Client: The target is a mitochondrial transcription termination factor-related protein from Ostreococcus tauri.

Target sequence: MSFAPSTSAVSRCAARTSDARRRTRSAKTHRARATANEAEVPEDVRPHWAACRAFLRTALALTDDEADVAIARAYAWRGQTYWRNAKDKETPNVDDLRARVDFLNSVGVDAEGASEVAKKQPEILGCDVEQLTSAVEHIEKNYFMKRNTKNFKAYIKRVPQALGNNLDCAAEGLNCAGLCNRCWARC

Starting minibinder sequence: SLLKKIMRLLDEDDPDNMEEIYQETVKNLDKFSNFDLAEISHRMPPQYHKKLSKEVMAYIRKRQ

Consultant: All structures and binding changes here are computed predictions, not measurements.

Client: Is binding better after the binder mutation Met57→Glu, or not?

Consultant: Better, the prediction says. Met57, in helix 4, rests against target Asn142, Tyr143 and Leu167. In a shifted pose, glutamate gives up Leu167, keeps the other two, and forms hydrogen bonds with target His138 and Tyr143. Those polar side chains probably favor a partner that accepts hydrogen bonds. This candidate becomes the current lead.

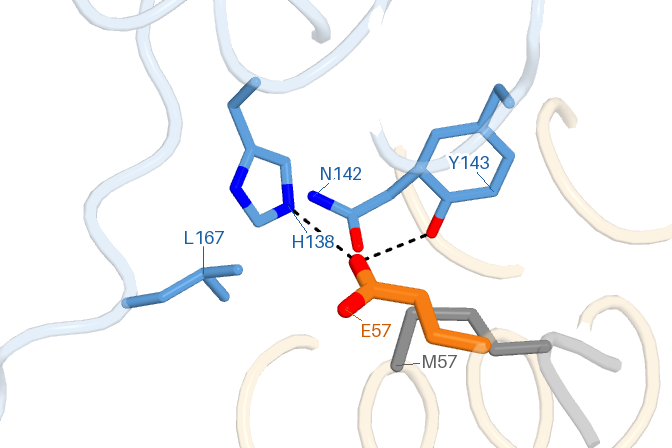
Met57→Glu beside target His138, Asn142, Tyr143 and Leu167, with the old side chain gray, the new one orange and target residues blue. Each close-up shows one of several predicted models, with close polar atoms joined by dashes; a bond that most other predictions lack is treated as absent in the text.

Client: Tell me whether Glu39→Pro affects how the binder binds.

Consultant: It seems to: predicted binding weakens sharply. Glu39, in helix 3, lies against target Arg158 and Val159, with a salt bridge to Arg158 and a backbone hydrogen bond with Tyr155. Proline has no charge and could distort the helix, but no reliable pose emerges to confirm this.

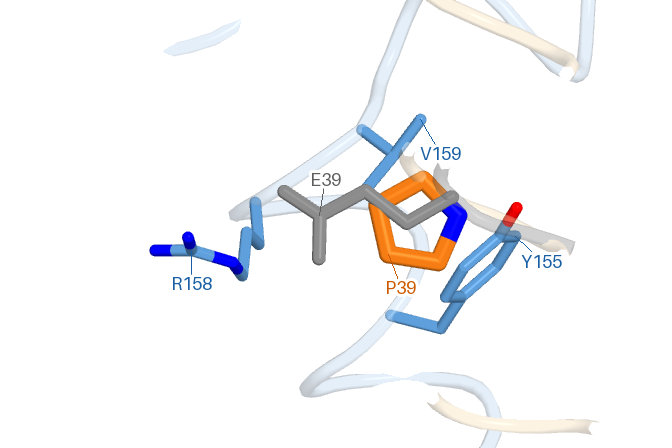
Glu39→Pro laid onto the earlier pose, near target Tyr155, Arg158 and Val159.

Client: Does Val56→Ile gain or lose affinity compared with the current lead?

Consultant: It loses a great deal of predicted affinity. Val56, in helix 4, only grazes target Tyr143. Isoleucine presses against that ring, but the pose shifts and binder Glu39 stops packing against target Arg158. The extra bulk may push the binder out of position.

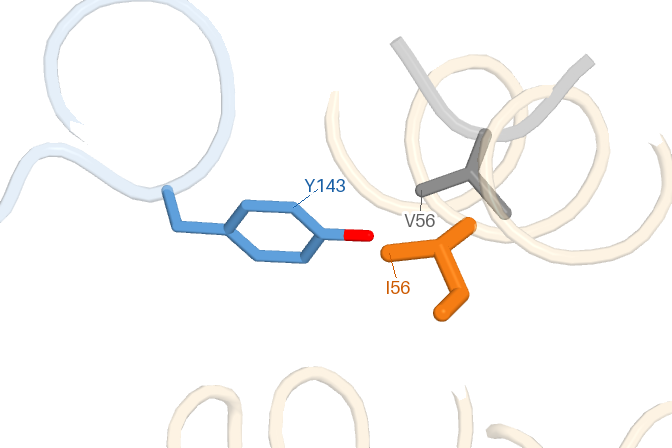
Val56→Ile beside target Tyr143.

Client: Does Glu39→Gln give better affinity than the current lead has?

Consultant: No, far poorer predicted affinity, and the binder's placement is uncertain. Glutamine is nearly glutamate's shape but neutral, which suggests that the charge facing target Arg158 matters.

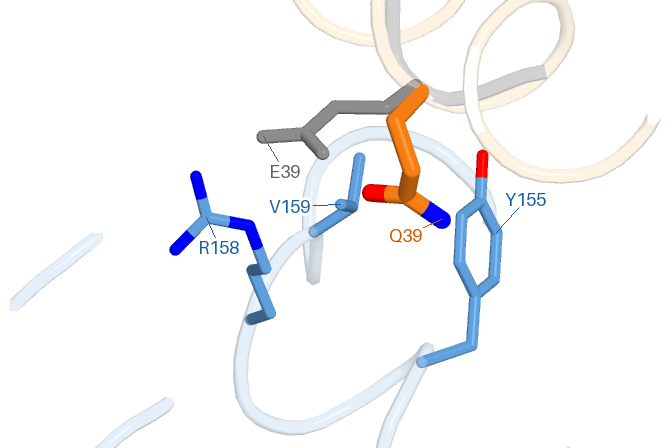
Glu39→Gln overlaid on the earlier pose, with target Tyr155, Arg158 and Val159.

Client: Does binding rise after Glu39→Lys?

Consultant: No, it is predicted to fall steeply. Lysine would put a positive charge beside target Arg158, replacing attraction with repulsion. That remains an inference, since the modelled complex is unreliable.

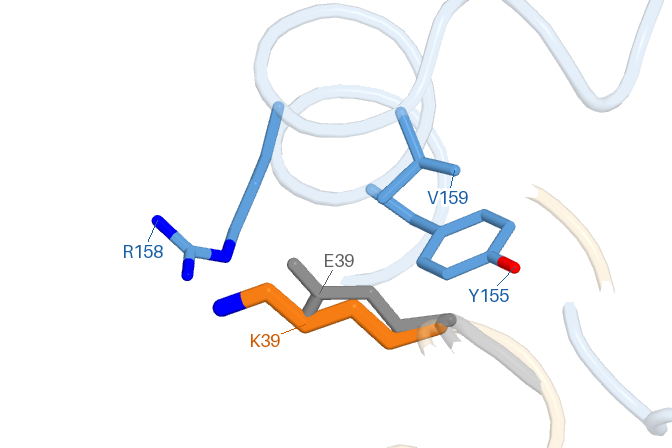
Glu39→Lys placed on the earlier pose, beside target Tyr155, Arg158 and Val159.

Client: Compared with the current lead, has the Pro45→Ile version improved binding?

Consultant: No, predicted binding is on a par. Pro45, in a binder loop, touches target Trp83, while isoleucine finds no lasting partner in the shifted pose. That contact appears dispensable, and the current lead keeps proline.

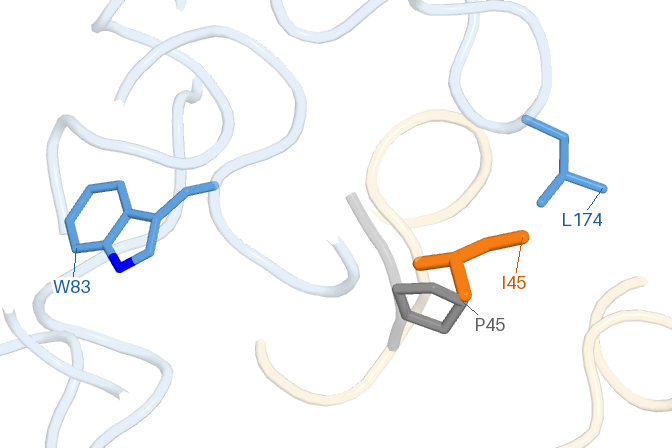
Pro45→Ile with target Trp83 and Leu174.

Client: Is binding better after Glu39→Tyr?

Consultant: It's predicted to be much worse, with no trustworthy pose. Tyrosine can stack against arginine, but a bulky neutral ring apparently cannot replace the salt bridge to target Arg158.

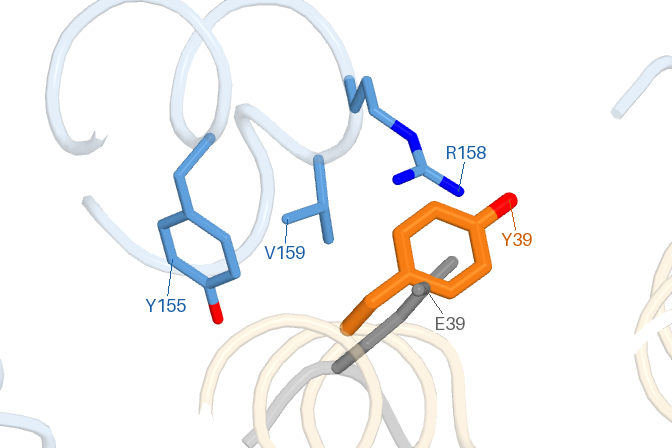
Glu39→Tyr near target Tyr155, Arg158 and Val159.

Client: Does Glu57→Phe affect binding?

Consultant: It seems to: modelled binding weakens greatly, and the binder has no convincing placement. Phenylalanine cannot make glutamate's hydrogen bonds to target His138 and Tyr143. Methionine lacks them too yet gives a plausible complex, so the rigid ring may also fit badly.

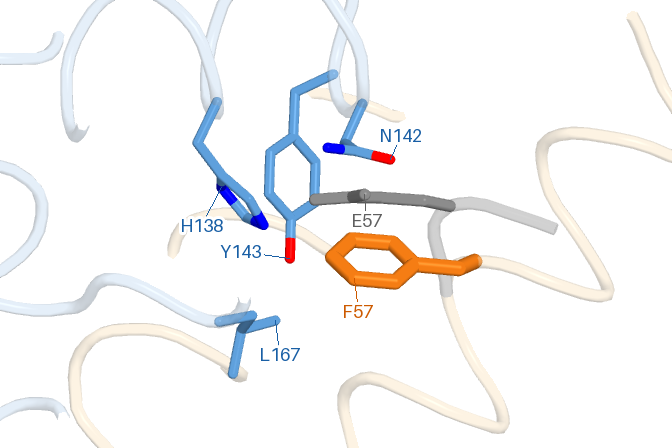
Glu57→Phe with target His138, Asn142, Tyr143 and Leu167.

Client: Explain whether His42→Asp gains or loses affinity.

Consultant: It loses predicted affinity heavily. His42, in helix 3, nestles against target Tyr143, Tyr155 and Ala162, with a hydrogen bond to Tyr155 and a backbone one with Asn165. Aspartate keeps these bonds and adds others to Tyr143 and Asn165. However, packing against Tyr155 disappears, the pose shifts, and binder Glu57 loses its bond to Tyr143. The ring's fit probably matters more than extra hydrogen bonds.

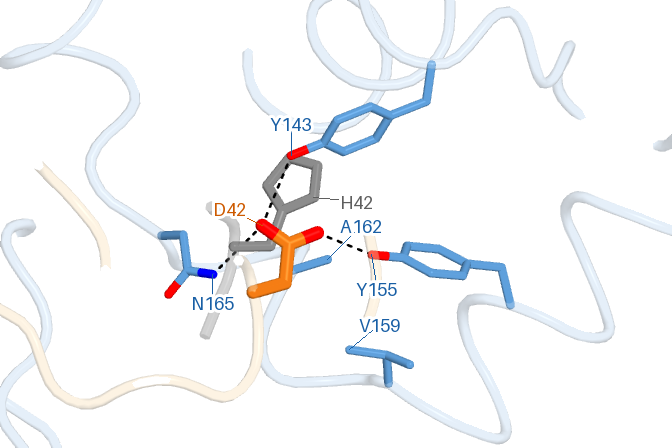
His42→Asp among target Tyr143, Tyr155, Ala162 and Asn165.

Client: Does Leu29→Met give better affinity?

Consultant: No, about equal predicted affinity. Neither side chain at this helix 2 position engages the target consistently. The pose shifts and binder Asp36 gains a salt bridge to target Arg158, without apparent benefit. Leucine stays.

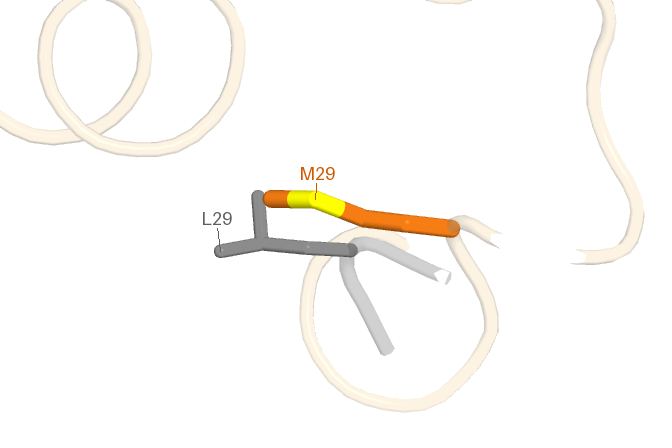
Leu29→Met, with no target residue close enough to draw.

Client: Determine whether binding rises after Pro15→Val.

Consultant: No, it stays flat in the prediction. Pro15, in helix 2, leans on target Lys28 and Tyr82. With valine the pose moves and those contacts lapse, so they seem to contribute little. The mutation is not kept.

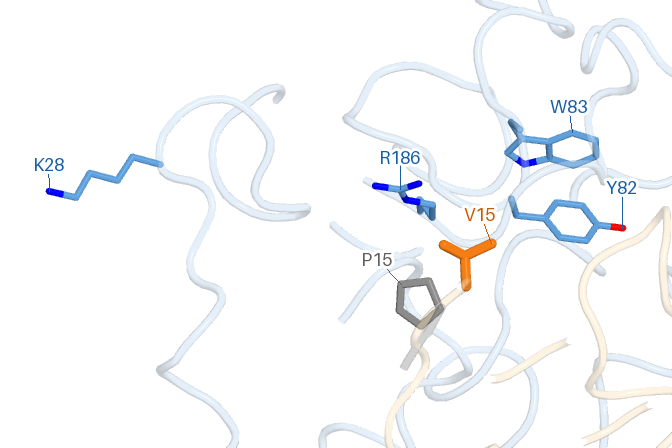
Pro15→Val near target Lys28, Tyr82, Trp83 and Arg186.

Client: Has the Ser53→Asn version improved on the current lead's binding?

Consultant: No, predicted binding has declined sharply. Ser53, in helix 4, just brushes target Tyr143 and Leu167, and asparagine brushes only Tyr143 in a shifted pose. Such faint contacts don't explain the loss, though space may be tight.

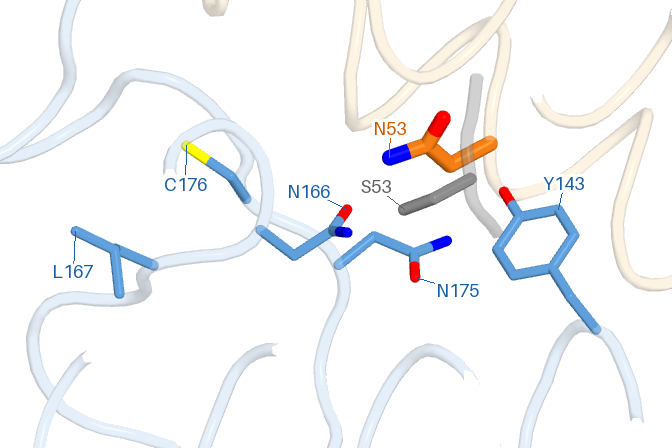
Ser53→Asn near target Tyr143, Asn166 and Leu167.

Client: Is binding better after Glu19→Asn, or not?

Consultant: Not better; the prediction is essentially unchanged despite a shift in pose. Neither residue at this helix 2 site holds onto the target, which probably explains why the charge is expendable. The current lead stands.

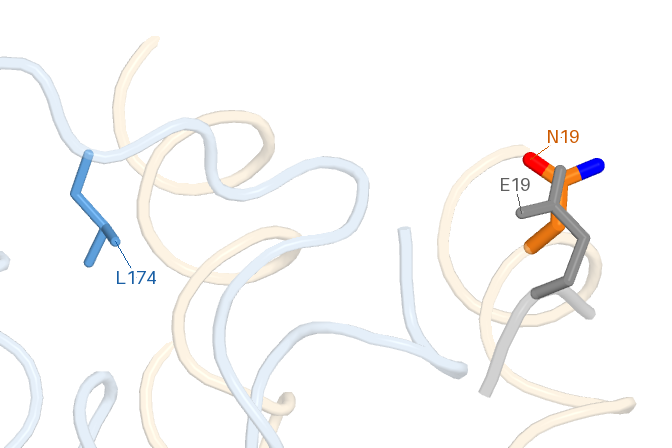
Glu19→Asn with target Leu174.

Client: Tell me whether Glu39→Asp affects binding.

Consultant: It seems to: predicted binding weakens severely. Aspartate keeps the salt bridge to target Arg158 and the packing against Arg158 and Val159, but the backbone hydrogen bond with Tyr155 goes. The pose shifts, bringing binder Phe35 against target Ala154 and binder Val56 against Tyr143. Charge alone is evidently insufficient; glutamate's extra carbon may set the spacing.

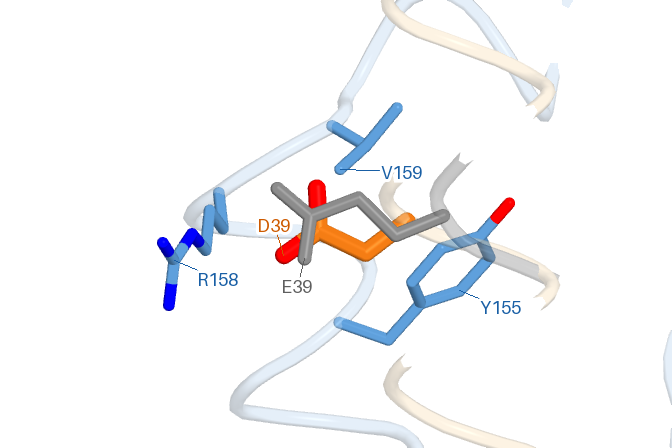
Glu39→Asp beside target Tyr155, Arg158 and Val159.

Client: Does Gln47→Tyr gain or lose affinity against the current lead?

Consultant: It gains predicted affinity. Gln47, in helix 4, only skims target Cys176 and Gly178, whereas tyrosine settles against Cys176 as the pose adjusts. Its broad ring plausibly covers that fairly nonpolar side chain better. This candidate, which also carries Glu57, becomes the current lead.

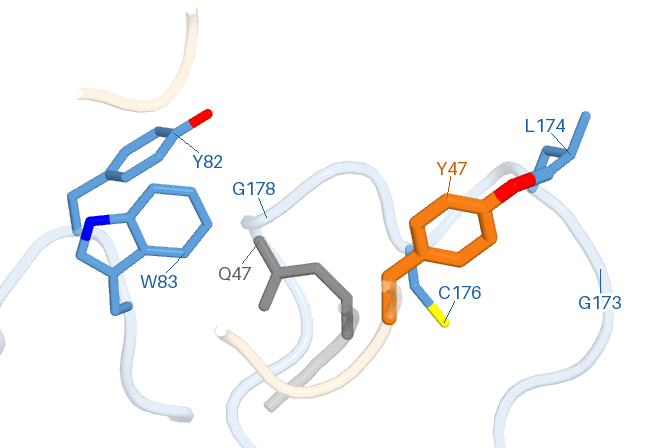
Gln47→Tyr near target Trp83, Leu174, Cys176 and Gly178.

Client: Does Glu39→Leu give better affinity than the current lead has?

Consultant: No, much poorer predicted affinity, without a dependable pose. Leucine might suit target Val159 but cannot pair with Arg158's charge. Together with the other substitutions here, this suggests a need for both glutamate's charge and its reach.

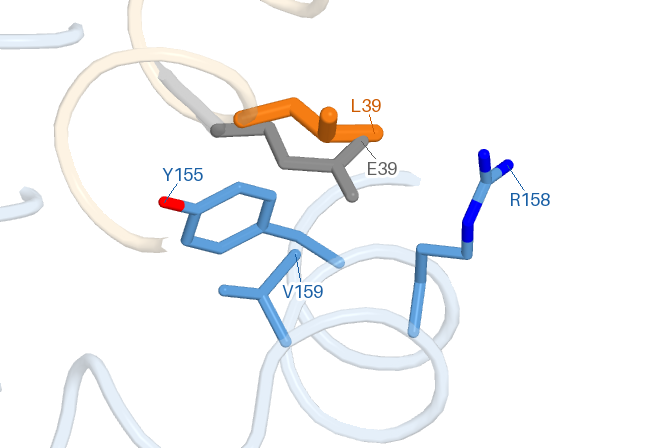
Glu39→Leu with target Tyr155, Arg158 and Val159.

Client: Does binding rise after Arg61→Trp?

Consultant: No, computed binding stays flat. Arg61, in helix 4, lightly touches target Lys141, Asn142 and Phe144. Tryptophan lies against Phe144, and the shifted pose brings binder Pro46 onto target Trp83. These added contacts yield no clear advantage, so arginine stays.

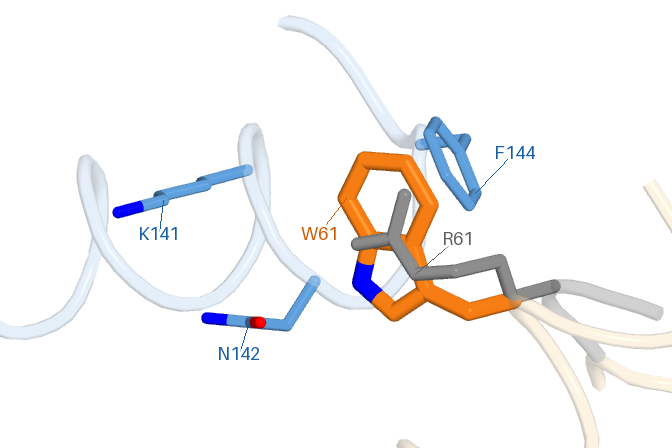
Arg61→Trp beside target Lys141, Asn142 and Phe144.

Client: Compared with the current lead, has Met18→Phe improved binding?

Consultant: No, predicted binding is on a par. The pose shifts, but neither residue at this helix 2 position makes sustained target contact, so the ring presumably has nothing to grip. Methionine stays.

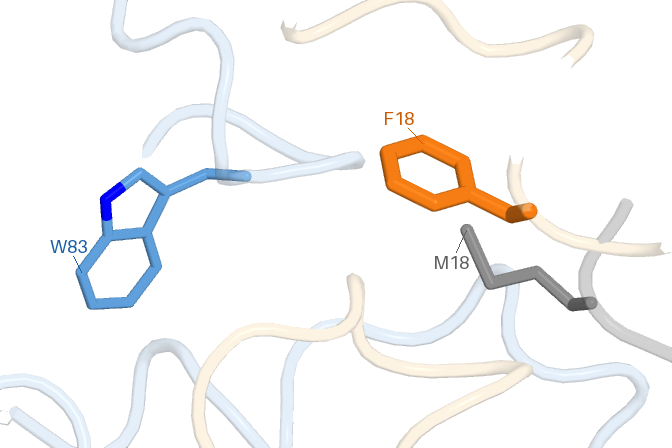
Met18→Phe with target Trp83.

Client: Which design comes out best overall?

Consultant: The one carrying Met57→Glu/Gln47→Tyr. It is predicted to bind far better than the starting design, with a confidently modelled interface.

Final sequence: SLLKKIMRLLDEDDPDNMEEIYQETVKNLDKFSNFDLAEISHRMPPYYHKKLSKEVEAYIRKRQ

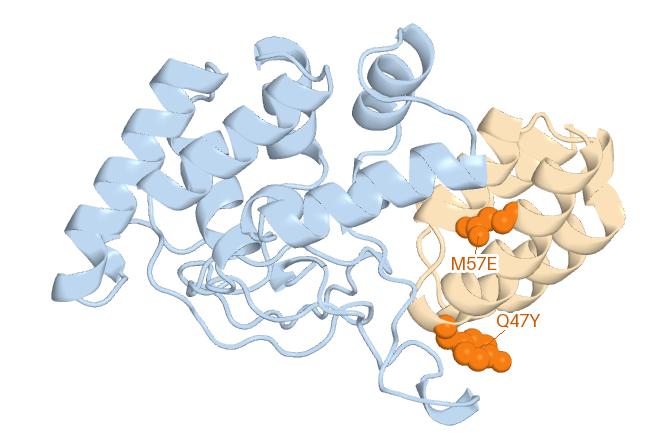
The final complex, with the target pale blue, the binder pale orange and side chains that differ from the start as orange spheres.

Client: What does this target want from a binder?

Consultant: The predictions favor an interface carried by helices 3 and 4. In helix 3, they favor Glu39, an acid long enough to pair with target Arg158 while preserving the backbone bond with Tyr155, and His42, a hydrogen-bonding ring against target Tyr143 and Tyr155. Binder Phe35, Asp36 and Ala38 also contact this patch, though their importance is untested.

In helix 4, they favor a hydrogen-bond acceptor, Glu57, facing target His138 and Tyr143, and an aromatic ring, Tyr47, against target Cys176. Binder His49 meets target Asn165, while Ile60 and the terminal Gln64 cover target Phe144, all likewise untested.

They argue against replacing Glu39, putting aspartate at 42 or phenylalanine at 57, and enlarging Ser53 or Val56 near target Tyr143. The mutations at binder positions 15, 18, 19, 29, 45 and 61 make little predicted difference, and extra contacts are no guarantee of a gain, particularly when they disturb the existing ones.